# Editing a minibinder against a Pseudomonas RidA family protein

The target is a RidA family protein from Pseudomonas.

Target sequence: MMTDRITRCDGPFRHIIQDGVEVDGWIYLSGQLSVDQDAQLVGGDDLAQQFQGAYRNVEATLRSFAADMGHVVEETLFVTDIRAFLARSDELFALRTQAYGGEPRVAQTLVQVVALGVPGAMVEIKCVARR

Starting minibinder: SSSSLEDEVEEGIVAVFIIVFKAQLRFLKEKVAKRDPEDPEKIRRKFKQKLKLLKEALRENPNISSSSRRELEDIYEEVEELLREFNRQQRRQ

A model of the two together, with the target as the first chain:
């Protein structure tokens, strides 16, 4: 019988998706939105507050695997309005640097999407980490 | 001439939003039923945000089916009633 060496982390949508899955030291995070433990949007319609909230959830999910932002190797930023994001890029990338505790050394993609899966969500952060 | 692709996109978005709104409503119902000690103003802000987002979903997706529109409207009315019940509970304390 093949022993399952997969660890999973529950989140506010645990009936549908896991917040993260670890396989052999690779941690695959579901995209994180700025939501609280009751799946309610945090930060209103403020892109910067949602960006910070999403990173807090990335860090919290990593912590449940005994990892931190320093273990992230790849991130994808999904936004609903890339022009609004880039218009505030200095501010938003400073918040990102704060979330990583220094200059991030990660592969990155930034892309606009038509909509995100939670009403009012403006940004979703998808990460892959290696412990 | 109508655009059936735009109608299909709106219907798809709203179908997902209905699932999420229902999940979020379940958590709010738990707060009211448990008389949660969390800050009442924080909970009221969650209710008000939900009502705003439901109105926005209805406004931004005018071409959805009548059944999807009715579902969003039913959720809106349920959130309103739940907020009124929450406010009544808080005034008694």

Every structure here is computed, and every verdict on binding comes from a prediction of the interface, not from a measurement.

## Q to T at position 24

This mutant is a poorer predicted binder than the starting design, which serves as the template. Q24, in the binder's first helix, hydrogen bonds to the backbone of target A39, rests against A39 and Q40, and shares a backbone hydrogen bond with Q40. The threonine version cannot be placed reliably on the target. Its short, branched side chain probably lacks the reach of glutamine's amide.

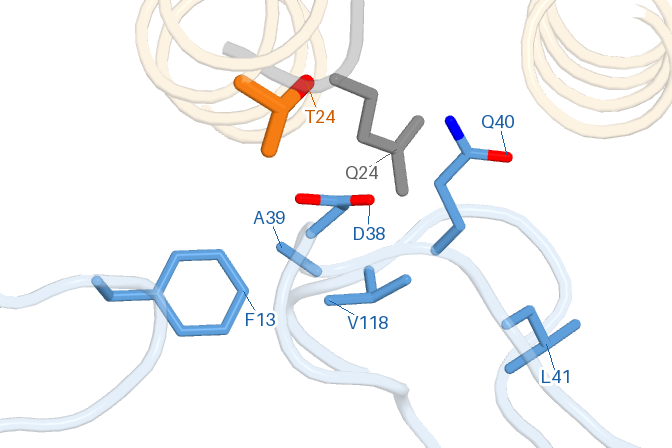
Q to T at position 24 beside target A39 and Q40, with the old side chain gray, the new one orange and target residues blue. In every panel, a dashed line is a polar contact in that particular model; the text follows the consensus of the predictions, so the two can differ.

## F to R at position 27 and L to S at position 53

Together these edits are predicted to weaken binding. In the template, F27 on the first helix lies against target D38 and A39, while L53 on the second covers target P119. The mutant has no trustworthy bound structure. Both edits replace nonpolar surface with polar groups, but their effects cannot be separated.

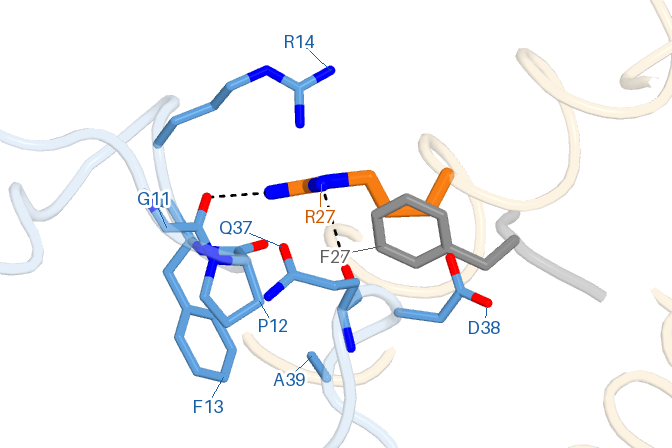
F to R at position 27, near target Q37, D38 and A39.

## F to W at position 21

The modelled interface deteriorates. F21, in the first helix, sits against target P119, a familiar pairing of an aromatic face with a proline ring. Tryptophan is also aromatic, yet leaves the binder's placement uncertain, which suggests that the site cannot easily accommodate a larger ring system.

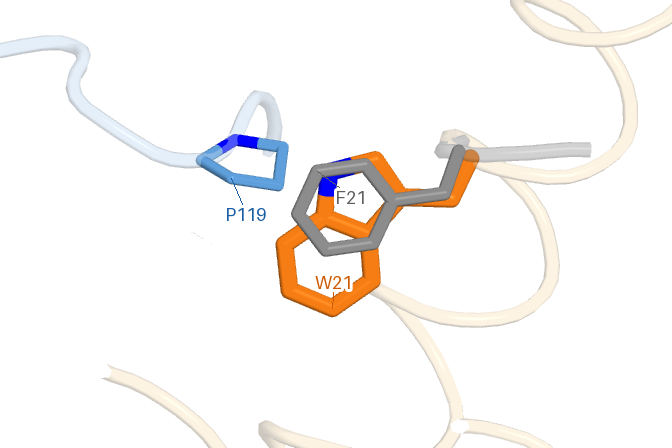
F to W at position 21, next to target P119.

## A to I at position 23

This edit is predicted to strengthen binding greatly. A23, in the first helix, makes no consistent contact with the target, whereas isoleucine reaches target F13. The larger hydrocarbon side chain presumably buries aromatic surface that alanine's methyl group leaves uncovered, extending the patch where binder V20 already meets F13. The mutant becomes the template, and I23 is carried forward.

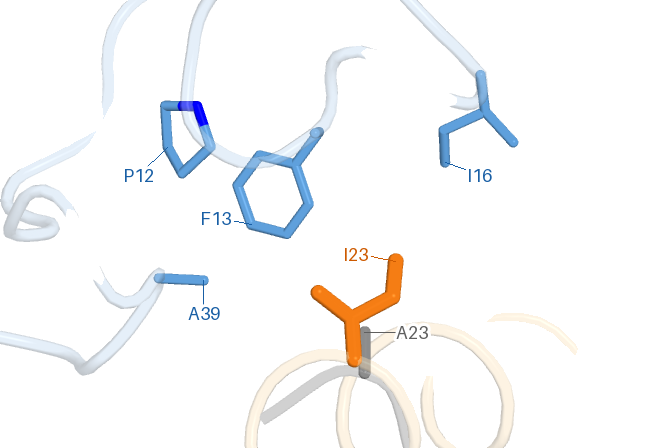
A to I at position 23, with target P12, F13, I16 and A39.

## F to G at position 21 and K to Y at position 31

By the model, this mutant is far less likely to bind. Glycine removes the ring that meets target P119 and tends to destabilize helices. Tyrosine removes the positive charge with which K31, farther along the first helix, forms a salt bridge to target D38. No dependable complex emerges, and either edit or both could be responsible.

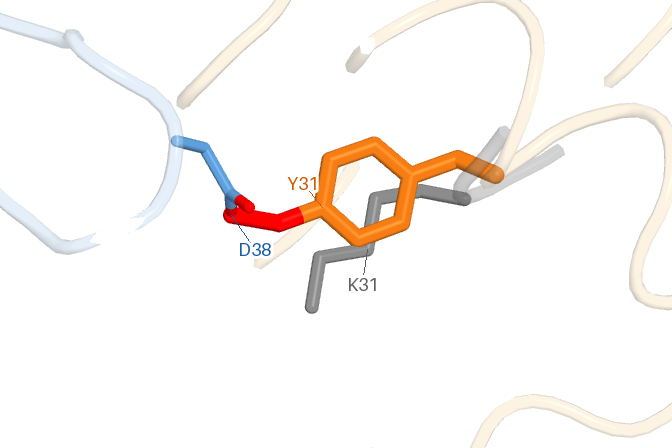
K to Y at position 31, beside target D38.

## F to M at position 17

The result is a poorer predicted binder. Methionine touches target P119 from the first helix just as F17 does, and binder K31 gains packing against target D38. The contacts therefore do not explain the decline, although a flexible chain may fit this site less well than a flat ring.

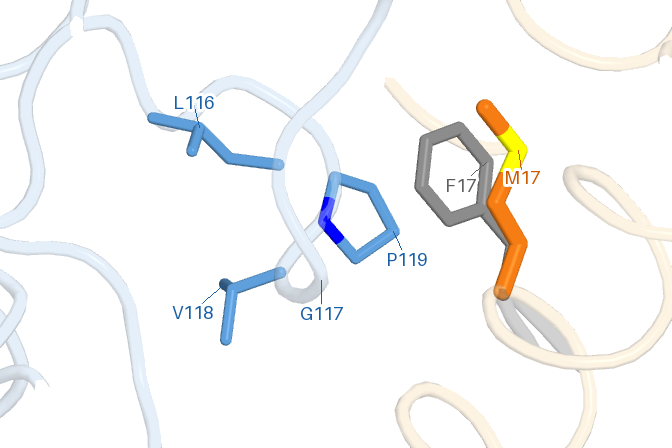
F to M at position 17, facing target L116, G117, V118 and P119.

## E to D at position 60

Predicted binding is essentially unchanged. Neither acid makes a lasting target contact from this position in the second helix, so shortening the side chain while keeping its charge has little to disturb. The template retains E60.

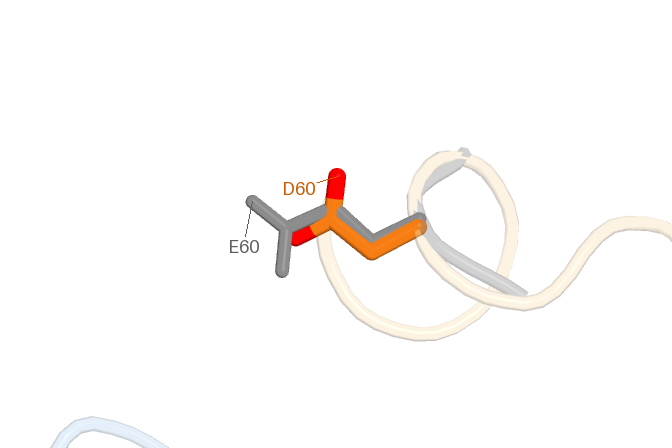
E to D at position 60, with no target residue close enough to be drawn.

## R to H at position 26

The modelled interface holds about level. R26, in the first helix, only grazes target H15, and histidine has no persistent contact at all. So marginal an encounter apparently contributes little. R26 stays.

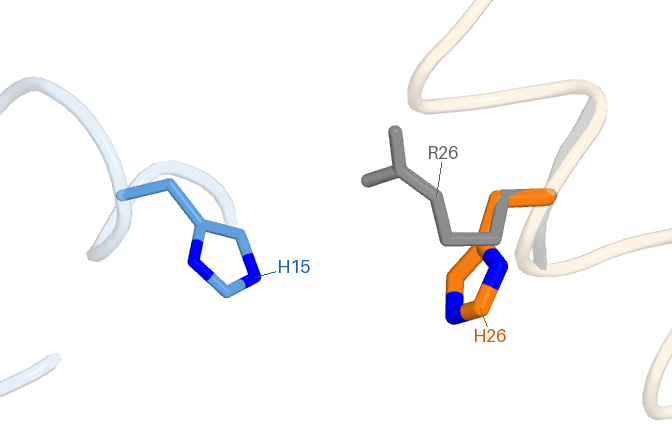
R to H at position 26, near target H15.

## F to I at position 27

This mutant is about as likely to bind as the template, by the model. Isoleucine keeps the contact with target D38 but gives up A39, while binder K31 gains packing on D38. An aromatic ring thus seems dispensable here when another sizeable nonpolar group takes its place. With no clear gain, F27 remains.

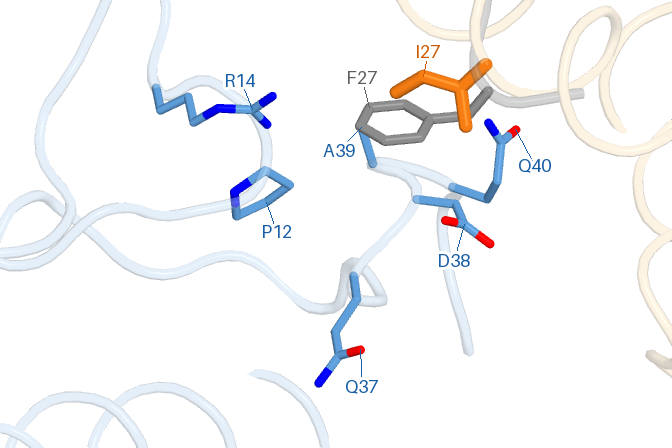
F to I at position 27, alongside target D38, A39 and Q40.

## I to R at position 19

Binding is predicted to stay much the same. Both side chains merely brush target I16 from the first helix. Tolerance of a switch from hydrophobic to charged suggests a position at the rim of the interface, where arginine can remain in water. The template keeps I19.

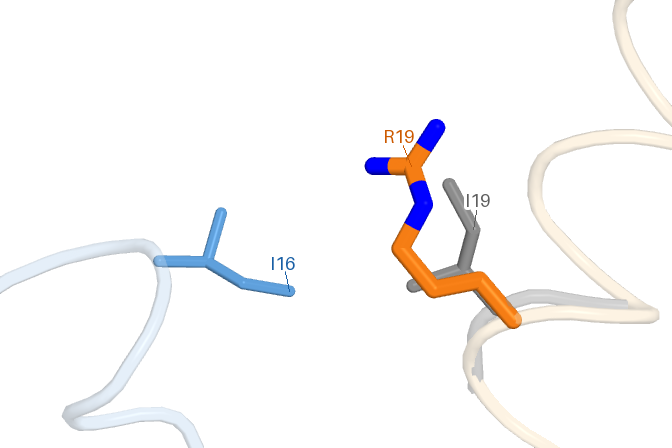
I to R at position 19, near target I16.

## Q to N at position 24 and K to F at position 46

The modelled interface deteriorates sharply. In the template, Q24 bonds to the backbone of target A39, and K46, on the second helix, forms a salt bridge with target D36 and leans on Q40. Asparagine keeps the amide but shortens its reach, and phenylalanine cannot pair with an acid. The mutant has no reliable binding arrangement. A need for length at position 24 would agree with the threonine result, but this pair does not isolate it.

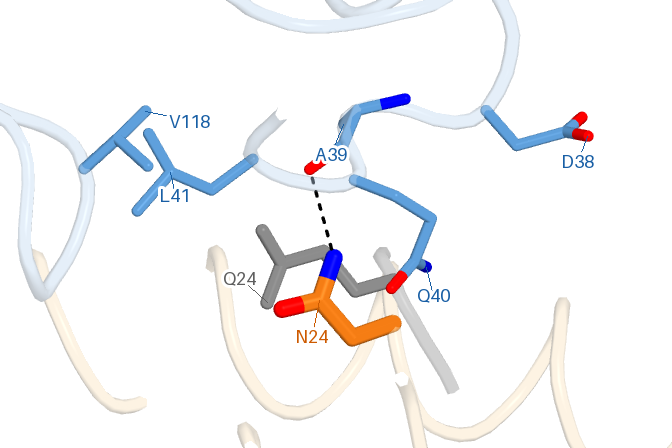
Q to N at position 24, beside target D38, A39 and Q40.

## L to Q at position 28

The mutant is a comparable predicted binder. L28, in the first helix, rests on target Q40, and glutamine does likewise. This contact with a polar target residue seems not to require a purely hydrophobic partner. L28 is retained.

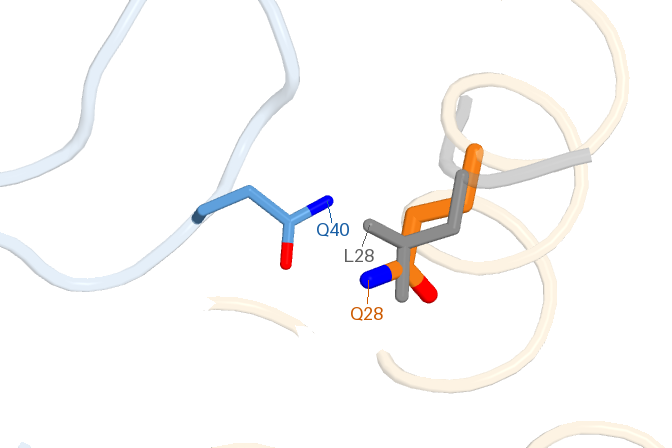
L to Q at position 28, next to target Q40.

## F to K at position 21

This edit is predicted to weaken binding severely. Lysine puts a flexible, charged chain where the phenyl ring meets target P119, and the model finds no convincing placement for the binder. Proline offers no charge to pair with. Taken with the tryptophan and glycine mutants, this points to a need for a nonpolar group of about phenylalanine's size.

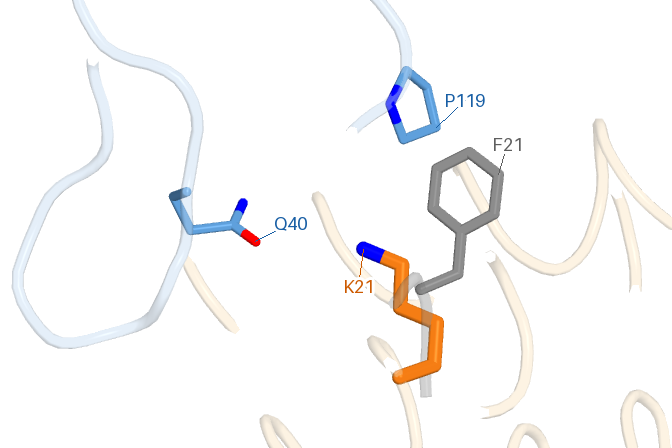
F to K at position 21, with target Q40 and P119.

## L to R at position 28

The model makes this mutant less likely to bind. Arginine fails to keep leucine's contact with target Q40. On the second helix, K46 also loses its packing on Q40 and Q49 its hydrogen bond to the backbone of target L41, although K31 gains packing on target D38. Since glutamine is tolerated, arginine's length or charge is a likelier cause than polarity alone.

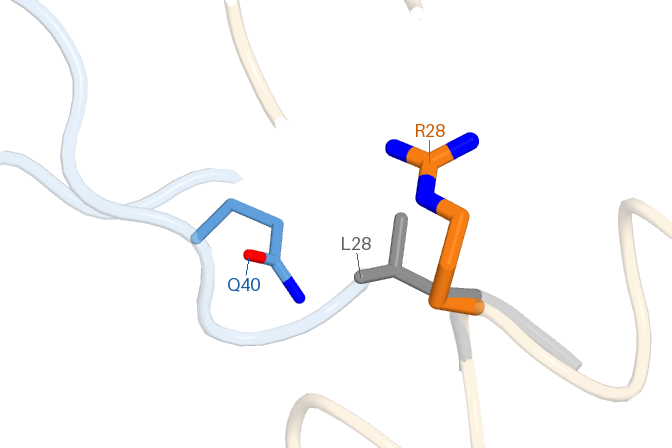
L to R at position 28, near target Q40.

## F to H at position 17

The modelled interface improves. Histidine preserves phenylalanine's contact with target P119, adds packing on G117, and hydrogen bonds to the backbone of L116. It appears to suit this loop because it combines a flat ring with nitrogens able to engage exposed backbone, a combination that neither phenylalanine nor methionine offers. H17 joins I23 in the new template.

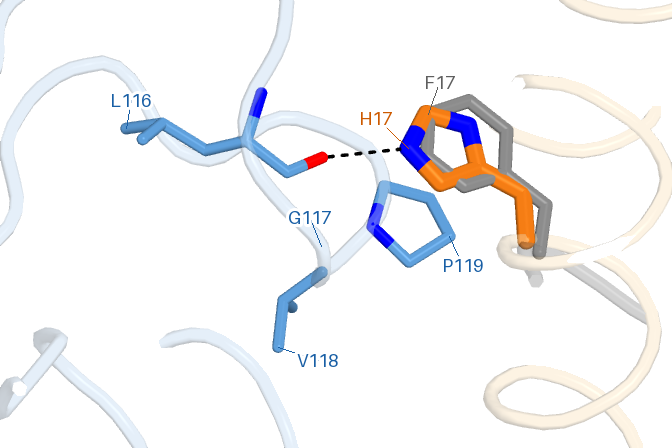
F to H at position 17, against target L116, G117, V118 and P119.

## R to A at position 84

Predicted binding hardly moves. Position 84 lies in the third helix, and neither residue there engages the target consistently, so the lost charge seems immaterial to recognition. R84 stays in the template.

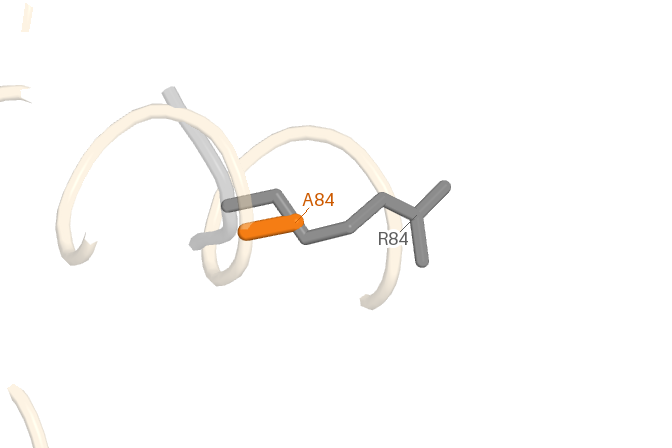
R to A at position 84, with no target residue near enough to appear.

## L to H at position 28

This mutant is a poorer predicted binder. Histidine exchanges leucine's packing on target Q40 for a hydrogen bond to it, and binder E38, in a loop, no longer sits near the like charge of target D38. Both changes look favorable, but binder Q49 loses its packing and backbone hydrogen bond with target L41. The arginine mutant loses that same bond, suggesting that a poor fit at position 28 unsettles the second helix's contacts.

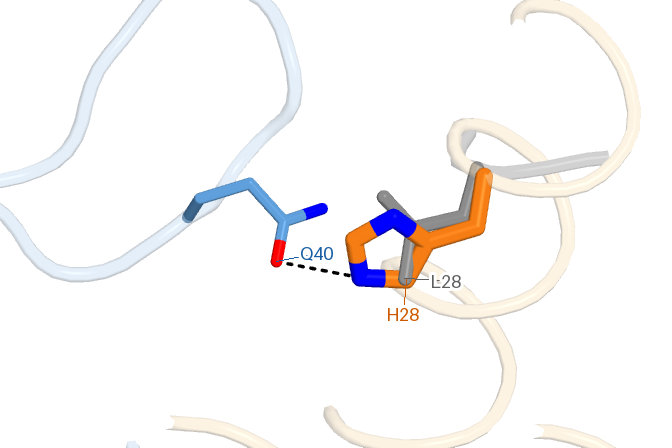
L to H at position 28, beside target Q40.

## K to I at position 50 and L to R at position 53

This pair is predicted to strengthen binding. On the second helix, K50's hydrogen bond to target Q40 gives way to a glancing contact from isoleucine. R53 keeps leucine's packing on target P119, extends it to G120, and forms a salt bridge with target D45. Arginine plausibly serves both surfaces, with its hydrocarbon stem on the proline and its charged tip at the acid, though neither edit is tested alone.

Neighboring contacts shift too. Binder H17 gains packing on V118, K46 a backbone hydrogen bond with Q40, and Q49 a hydrogen bond to Q40. Meanwhile, binder Q24 loses its backbone bond with Q40, F27 leaves A39, and L28 leaves Q40. Both edits enter the template.

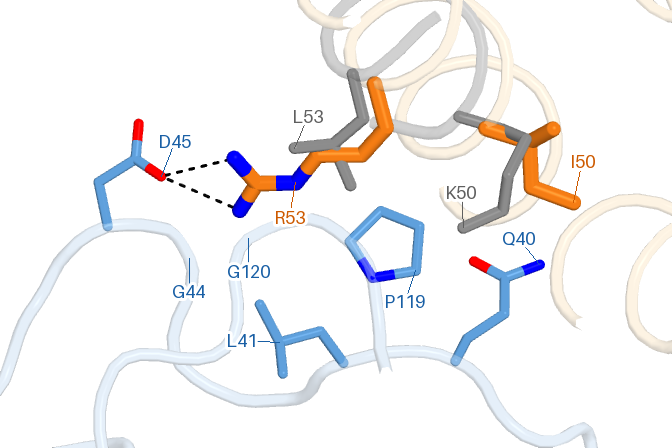
L to R at position 53 and K to I at position 50, with target Q40, D45, P119 and G120.

## The resulting design

The best design overall carries H17, I23, I50 and R53. It is a far better predicted binder than the starting design, and its interface is modelled with confidence.

Final sequence: SSSSLEDEVEEGIVAVHIIVFKIQLRFLKEKVAKRDPEDPEKIRRKFKQILKRLKEALRENPNISSSSRRELEDIYEEVEELLREFNRQQRRQ

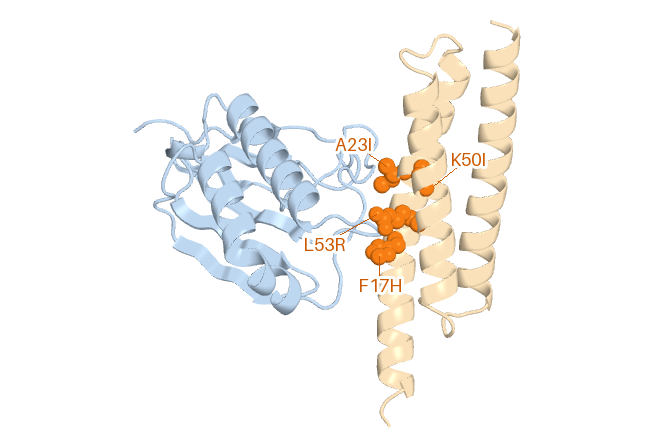
The final complex, with the target pale blue, the binder pale orange and side chains that differ from the start shown as orange spheres.

## What this target wants from a binder

The predictions favor close, largely nonpolar packing on target F13 and the loop from A115 to G120. Binder I13, V16, V20 and F21 supply much of it, with phenylalanine preferred at position 21 over larger or charged replacements. Position 23 benefits greatly from a hydrophobic side chain long enough to reach F13, and position 17 from a ring that can also hydrogen bond to the L116 backbone.

Along the target stretch from D36 to D45, the modelled interface relies on amides and positive charges. Binder Q24 and Q49 bond to the backbone of A39 and L41, while K31, K46, K52 and R53 pair with the aspartates. The individual worth of these charges is not established, and R53 is favored only as tested, together with I50. Binder E56 lies near the like charge of target D45, a possible but untested liability.

The predictions argue against shortening Q24, putting methionine at position 17, or placing arginine or histidine at position 28, where even a new hydrogen bond accompanies a net loss. Position 27 accepts isoleucine, and the peripheral or noncontacting positions 19, 26, 60 and 84 tolerate the edits tried without a clear predicted gain.